Maturing a two-helix minibinder against the Stage 0 sporulation protein A homolog

The surface this binder covers is a mixed one: a greasy strip along one target helix, a cluster of aromatic rings beside it, and a few charged side chains toward the rim. It belongs to the Stage 0 sporulation protein A homolog from Orenia metallireducens, and the chain used here may be only one domain of that protein. Proteins of this family are known as regulators that switch bacteria into spore formation. Every structure and every outcome described here is computed, not measured in a laboratory, so whether any of these designs really binds is unknown.

Target sequence: MIEITNNNVLFVDDEELILAKIERKLNKEDFTMFFANSGREALRILKENEIAVIVIDLSMPKVNGIKLLKMINHDYPDLVKIIFSSYSDSQTMISALYSGDVYHYISKGIVNRDEGYKIEFIPVIKRAIERYNLIKENSRLKKGVIKAGLSLEG

Starting design, a minibinder of 78 residues: SVEEQIEKVKEQQDQANVTLFQKVKAVLDDKKAQIAAGVDPGKAAAEADAKIEKLKKAHGKISPKLYKKLAKLEAMLQ

This is the structural model for those sequences.
Amino acid sequence: MIEITNNNVLFVDDEELILAKIERKLNKEDFTMFFANSGREALRILKENEIAVIVIDLSMPKVNGIKLLKMINHDYPDLVKIIFSSYSDSQTMISALYSGDVYHYISKGIVNRDEGYKIEFIPVIKRAIERYNLIKENSRLKKGVIKAGLSLEG
Amino acid sequence: SVEEQIEKVKEQQDQANVTLFQKVKAVLDDKKAQIAAGVDPGKAAAEADAKIEKLKKAHGKISPKLYKKLAKLEAMLQ
């Protein structure tokens, strides 16, 4: 079982009502939430905080979500990225997958139906947090092995 | 009811998008695994791109049908 040392989650969506709904639905969960309503604000939060998971709406009309995702993949390669979108453009989704590691896609339509926050949204975020902490622990262990001059290959 | 049919079509469209994501991601994850196992990166990329093009074409046959059905159902509410 991996110790969870970072549970900071950033939600990026230019619709403030959606951010407010996320805060209300998730406020009892054991992770720390950050909110951004623009790409600029998201980048500021990423620069000032160690974020484990980012949840990005790619359908934001005022923000080029693919460009933002490319910058994030370049500058924050260990950050676990989740797409949270109203869907309609499969080409945009495929472009996001080609731009770098996207861990998971969550449909806003599915989340808003049938207790989707409890059944889909929250569990995906918790698994993403675990993935981030695994990535960081593996990086720490590899640096320790290299510093000690050991090889794990047998 | 028409409203129930509209919701079913929306759910089918959402699920089709989720399915496309899962299949494309699996192809790209497999590409990474092949490269890690020593397969030529250019060959692995070409195979992945071809599989993704097939997935895009299959999705392009299904998704417009669902949108057309949704438009018909929404018109019936007038």

On the target, M93, I94, L97 and Y98 form the greasy strip, Y87, V102, Y103, H104 and Y105 supply most of the neighboring rings and nonpolar surface, and D101 and R113 bring opposite charges. The binder meets this face with two helices. In the starting model, helix 1 does most of the work: F21 reaches into the middle, touching M93, L97, V102, H104 and Y105, while L20, V24 and L28 line the strip. Its acidic residues E7, E11 and D14 pair with the target's R113, and K32 pairs with D101. Helix 2 adds contacts from I52 and D49 to Y98, from K56 to I94, from H59 to S90 and from Y67 to Y87. Each mutant below is built from the best design so far and compared with it.

The first mutant carries K25R, in helix 1 of the binder. It underperforms the starting design in silico, so the start remains the best design so far. The original lysine lies along L97 and Y103, and its side chain hydrogen-bonds to the backbone of V102. The arginine keeps L97 but loses its packing on Y103, bonds to the backbone of Y103 instead, and comes near the target's R131. Two positive charges side by side repel, which may be part of the cost.

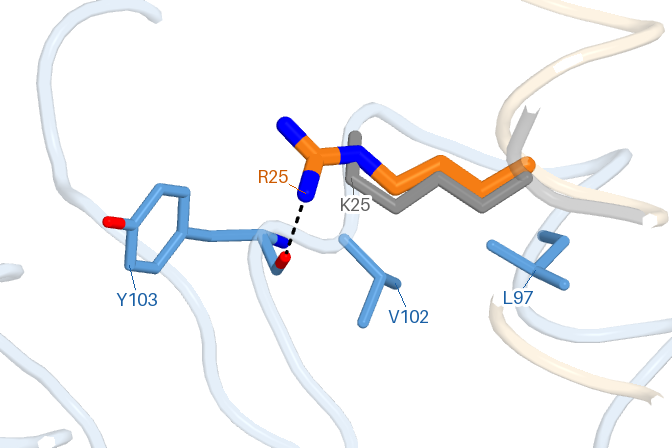
K25R in close-up, with the old side chain gray, the new one orange, and the target's L97, V102 and Y103 blue. In every panel, a dashed line is a polar contact in that particular model; the text counts only contacts that most of the models share.

Next comes Y67R, in helix 2. This mutant performs on a par with the best design so far in silico, and is not carried forward. Y67 rests its ring against the target's Y87, whereas the arginine finds no lasting partner on the target. The lost contact seems to matter little to the prediction, perhaps because other binder residues also touch Y87.

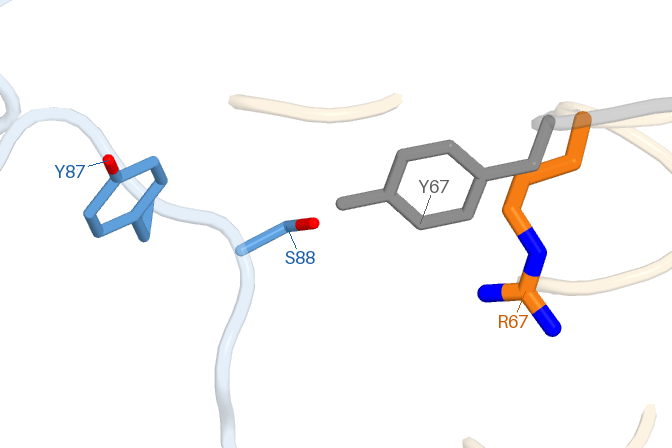
Y67R in close-up, with the target's Y87 and S88.

The third mutant joins two replacements, N17A+I52V, one in each helix. It outperforms the starting design in silico and becomes the best design so far. Position 17 touches Y87 and Y105 both before and after, and position 52 touches Y98 both before and after. The contacts therefore don't explain the gain. Removing a polar amide from between two tyrosine rings is a plausible contributor, but the replacements were made together and neither can be given the credit.

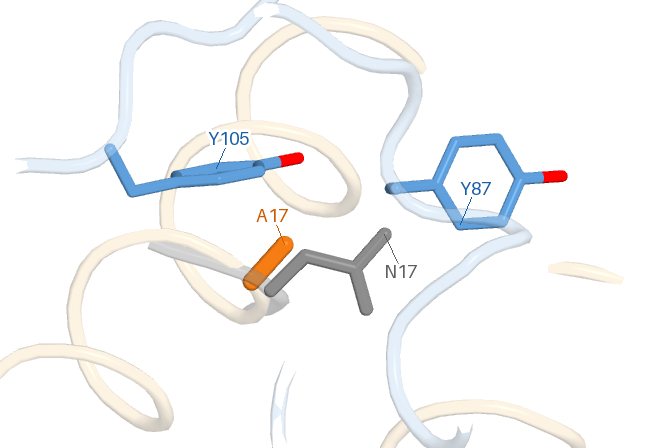
N17A in close-up, with the target's Y87 and Y105.

D14F changes an acidic residue in the middle of helix 1. The mutant underperforms by a wide margin in silico, and the best design so far stands. D14 hydrogen-bonds to S107 and sits against S107, G109 and I110. For the phenylalanine, the model offers no placement that can be trusted, so its contacts cannot be read. A large, nonpolar ring cannot replace the aspartate's charge or its hydrogen bond, which probably accounts for some of the drop.

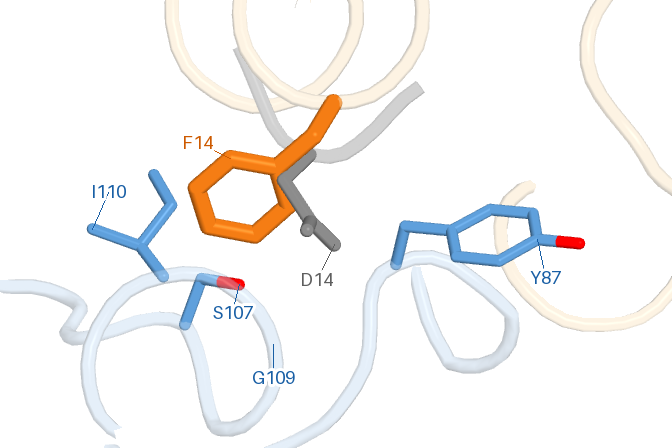
D14F laid onto the earlier design's pose, with the target's Y87, S107, G109 and I110.

V2I sits near the start of helix 1. In silico this mutant is level with the best design so far, which is kept. Neither valine nor isoleucine has a lasting contact with the target. Elsewhere, the binder's D29 is no longer close to the like-charged D101, yet the prediction doesn't move. With so similar a side chain placed away from the interface, little change is to be expected.

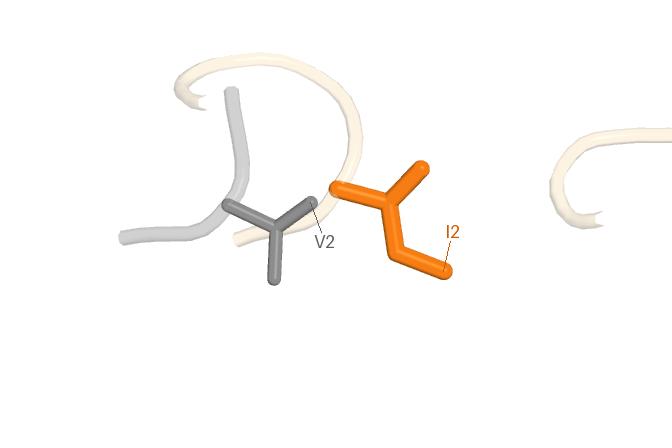
V2I in close-up, with no target residue near enough to be drawn.

In L28Q, a leucine toward the far end of helix 1 becomes glutamine. The mutant underperforms the best design so far in silico and is set aside. The leucine covers L97 and Y98. The glutamine stays on Y98 and gains a hydrogen bond to it, but gives up L97, and the neighboring V52 loses its own contact with Y98. One new hydrogen bond apparently doesn't repay the loss of nonpolar contact on this greasy strip.

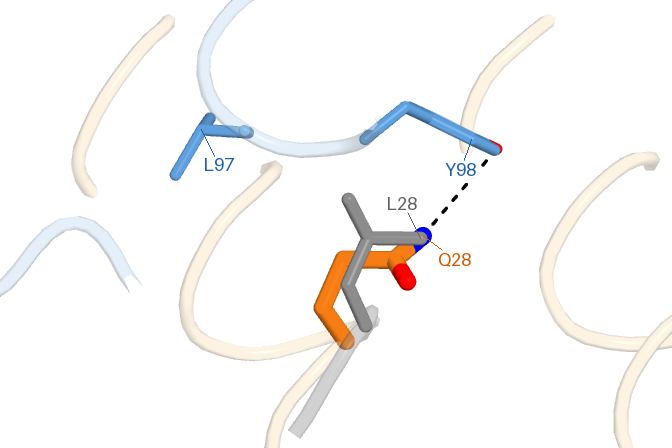
L28Q in close-up, with the target's L97 and Y98.

Q13L, also in helix 1, makes the opposite kind of swap, from polar to nonpolar. The mutant outperforms the best design so far in silico and takes its place. Both side chains lie against the target's Y87, and with leucine in place the binder's K10 settles against that ring as well. Because this replacement was made alone, the gain belongs to it. A likely reason is that a nonpolar side chain suits the face of a tyrosine better than an amide does.

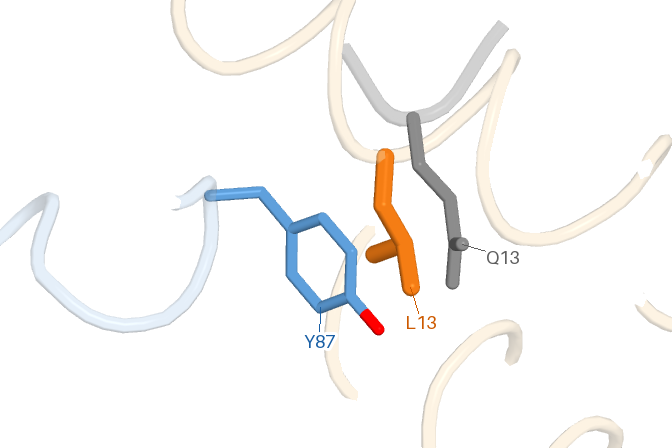
Q13L in close-up, with the target's Y87.

The following mutant pairs L13Y+V52I, which puts a tyrosine at the position just changed and returns position 52 to isoleucine. It falls far behind the best design so far in silico and is dropped. The new tyrosine holds no steady contact with the target, and K10 and A17 both lose Y87. I52 keeps Y98 and adds I94, while L20 moves from I94 to S90 and K56 gains a hydrogen bond to Q91. The bulkier tyrosine may not fit where the leucine did, but the pair cannot be separated.

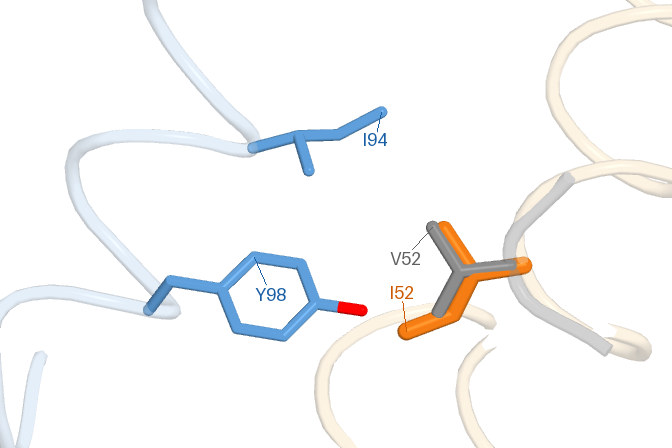
V52I in close-up, with the target's I94 and Y98.

E7D shortens an acidic side chain near the beginning of helix 1. This mutant matches the best design so far in silico, and no change is carried forward. The glutamate forms a salt bridge with the target's R113, while the aspartate, with the same charge but a shorter reach, makes only slight contact. The prediction tolerates this, perhaps because E11 and D14 also lie near that arginine.

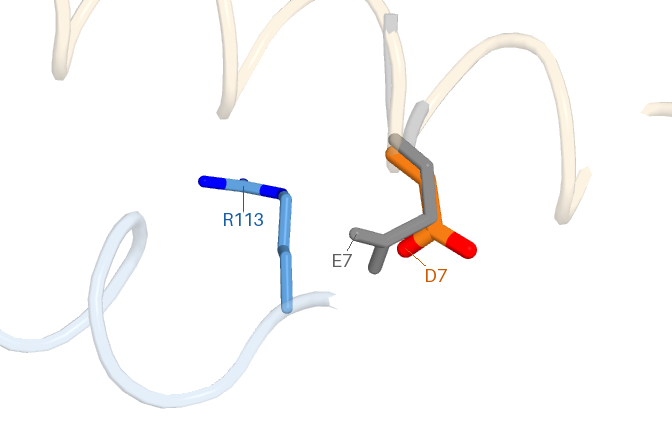
E7D in close-up, with the target's R113.

E11Q+F21L changes two helix 1 residues, one at the charged rim and one at the center. The mutant underperforms heavily in silico, so the best design so far is unchanged. Q11 has no charge to pair with R113 and only grazes it. L21 keeps M93, L97 and Y105 and gains I94, but loses V102 and H104. D14 also loses its contacts with G109 and I110 and its salt bridge with R113. Leucine is smaller than phenylalanine and probably fills the center less well, although the share due to each replacement is unknown.

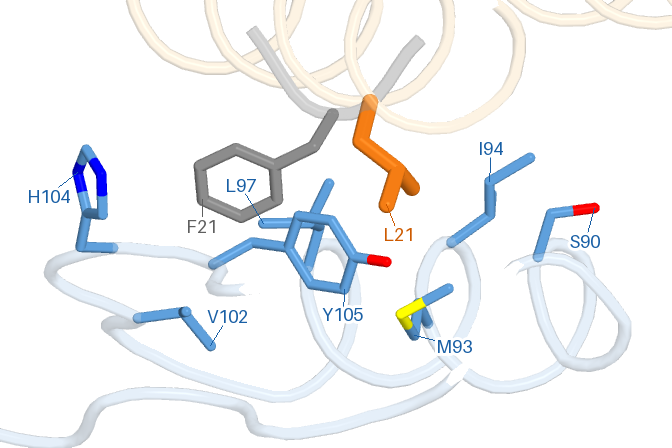
F21L in close-up, with the target's M93, L97, V102, H104 and Y105 among the residues drawn.

L70V lies in helix 2, at the edge of the interface. It neither outperforms nor underperforms in silico, and the best design so far stays. The leucine has only a glancing contact with Y87, and the valine has no lasting one. So little is touched beforehand that trimming the side chain has little to take away.

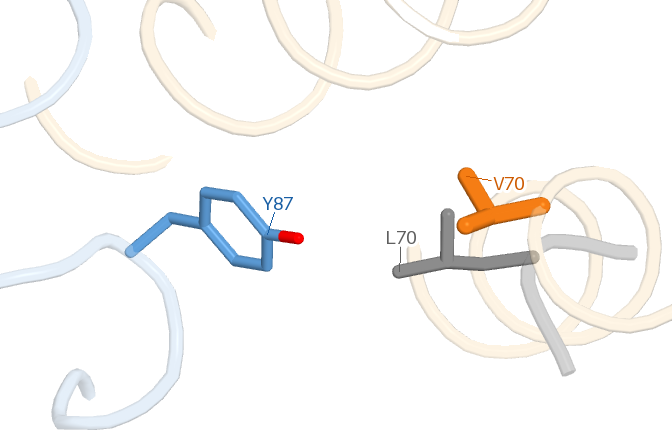
L70V in close-up, with the target's Y87.

K10R exchanges one positive side chain for another in helix 1. In silico the mutant and the best design so far come out about equal, and the lysine is retained. Both residues lie against the target's Y87. The charge and the contact are both preserved, which fits the flat result.

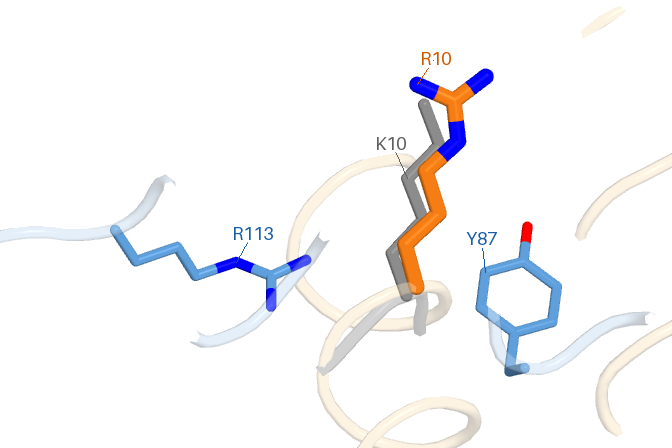
K10R in close-up, with the target's Y87 and R113.

F21W returns to the center of helix 1, this time with a larger ring. The mutant underperforms the best design so far in silico, and F21 stays. The tryptophan still touches M93, L97 and Y105, but V102 and H104 are lost, and the nearby A17 lets go of Y105. The extra bulk may be more than this spot can take.

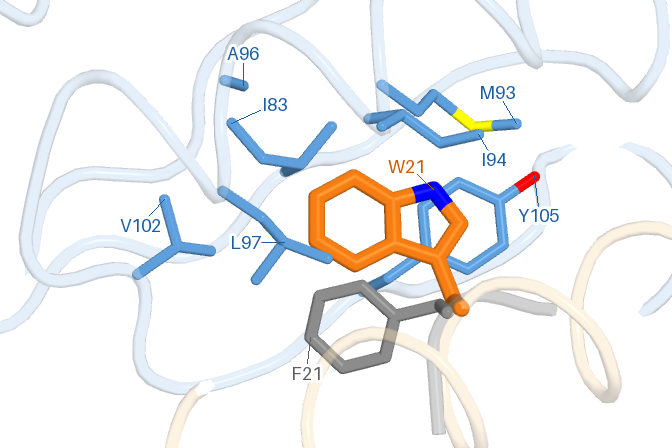
F21W in close-up, with the target's M93, L97, V102 and Y105 among the residues drawn.

E11A+K32L removes two charges from helix 1, one negative and one positive. The mutant performs about as well as the best design so far in silico, and neither replacement is adopted. E11 gives up its salt bridge with R113, with the alanine scarcely reaching that residue, and K32 gives up its salt bridge with D101, with the leucine finding no steady contact. Charge pairs at a water-exposed rim may add little, but two opposing effects could also be canceling out.

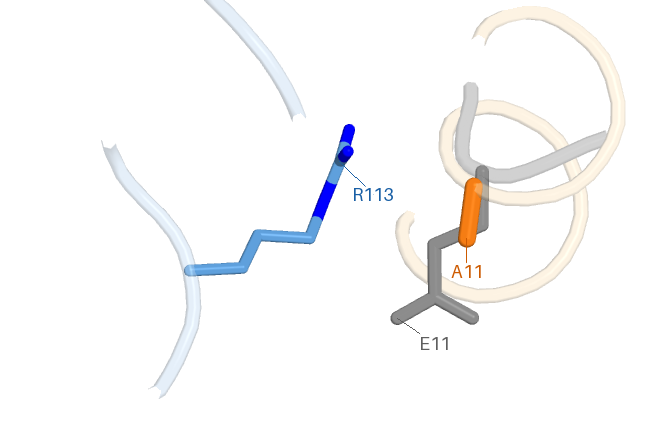
E11A in close-up, with the target's R113.

D14G comes back to the acidic residue in mid-helix 1, now removing its side chain altogether. The mutant underperforms the best design so far in silico, and the aspartate is kept. D14 hydrogen-bonds to S107, forms a salt bridge with R113 and sits against S107, G109 and I110. The glycine only skims Y87, S107 and I110. With no side chain, it can supply neither the charge nor the hydrogen bond, which likely explains the loss.

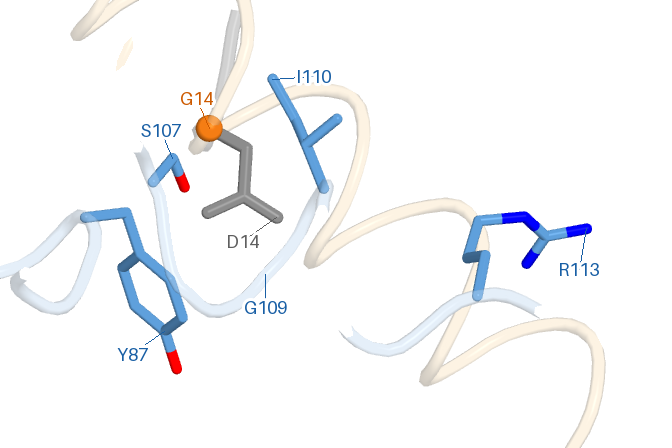
D14G in close-up, with the target's Y87, S107, G109, I110 and R113.

V18I adds one carbon to a helix 1 side chain that faces Y105. In silico the mutant ties with the best design so far, and the valine remains. The contact with Y105 is present before and after, and D14 picks up a contact with Y87. One nonpolar, branched side chain has replaced another, so a small effect is unsurprising.

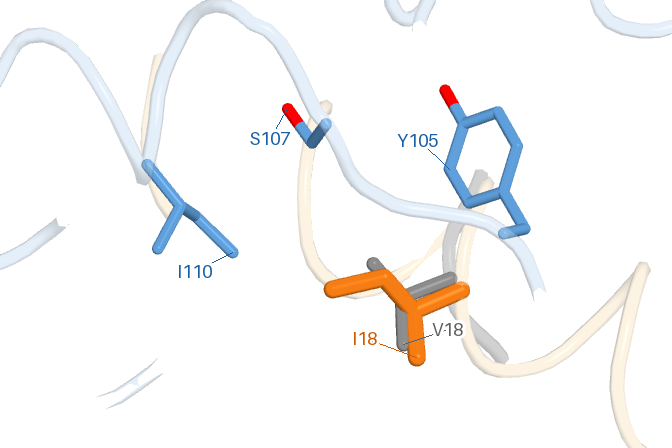
V18I in close-up, with the target's Y105, S107 and I110.

V18L tests the same position with leucine. The mutant outperforms the best design so far in silico and replaces it. The leucine rests on Y105, as the valine did. Around it, D14 loses G109 and I110, and K32 loses its salt bridge with D101. The listed contacts thus don't account for the gain. Leucine's different shape may suit the tyrosine better, but that is only a guess.

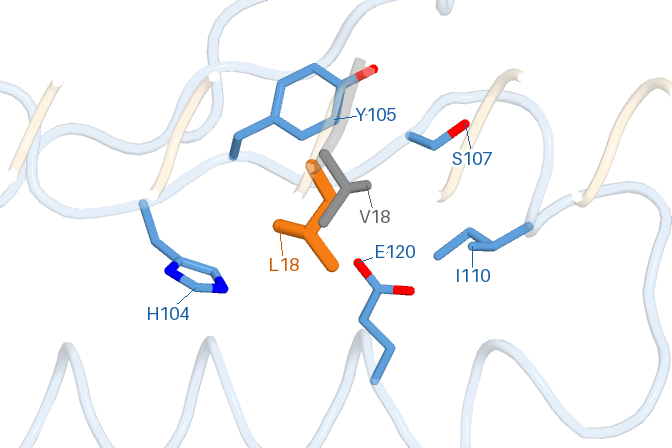
V18L in close-up, with the target's H104, Y105, S107, I110 and E120.

G60K places a long, charged side chain in helix 2. The mutant is on a par with the best design so far in silico, and the glycine is kept. Neither residue has a steady contact with the target, so the interface gives the prediction little reason to shift.

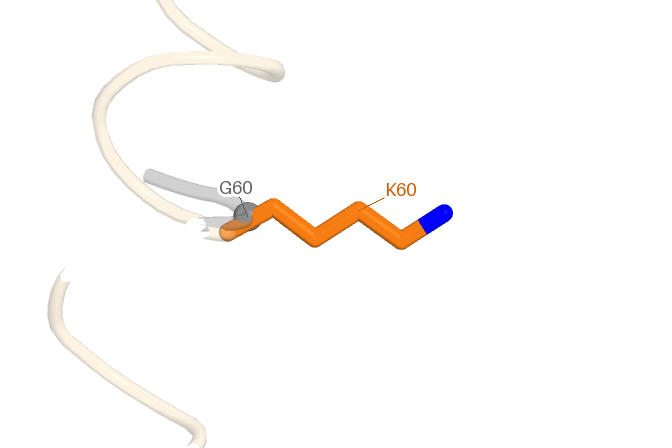
G60K in close-up, with no target residue near enough to be drawn.

That was the last mutant. The overall best is the design carrying N17A, I52V, Q13L and V18L, and it outperforms the start by a wide margin in silico.

Final design: SVEEQIEKVKEQLDQAALTLFQKVKAVLDDKKAQIAAGVDPGKAAAEADAKVEKLKKAHGKISPKLYKKLAKLEAMLQ

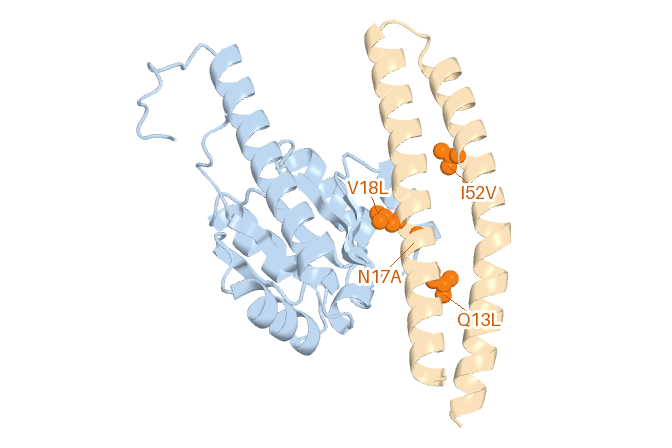
The whole final complex, with the target pale blue, the binder pale orange, and the side chains that differ from the start shown as orange spheres.

What does this target want from a binder? The predictions favor a nonpolar ridge along helix 1, set against the target's greasy strip and tyrosines. At its center, position 21 favors phenylalanine: tryptophan does worse alone, and leucine does far worse, though alongside a second replacement. Position 28 favors leucine over glutamine, even when the glutamine gains a hydrogen bond. Position 13, facing Y87, favors leucine over glutamine; tyrosine looks poor there, but was tried only together with V52I. Position 18, facing Y105, favors leucine, with valine and isoleucine about level behind it. Alanine at 17 and valine at 52 arrived as a successful pair, so their separate worth stays open.

Polar side chains still have their place. Position 14 favors aspartate, which can serve both S107 and R113; glycine costs performance and phenylalanine costs much more. Position 25 favors lysine over arginine, with its nonpolar stretch on L97 and Y103 and its charged end at the backbone of V102. Other charges appear less critical: shortening E7 changes little, and so does losing the salt bridges of E11 and K32 together, though that double replacement could hide opposing effects.

The edges are forgiving. The replacements tried at positions 2, 10, 60, 67 and 70 leave the prediction about where it was, so they offer room for changes made for other reasons. The things to avoid are a polar side chain over L97, a misfit at the central phenylalanine, and the loss of the aspartate beside S107. A final lesson concerns reading contacts: a similar list can accompany a gain, and a lost contact can cost nothing, so contact lists guide a design but don't settle its ranking.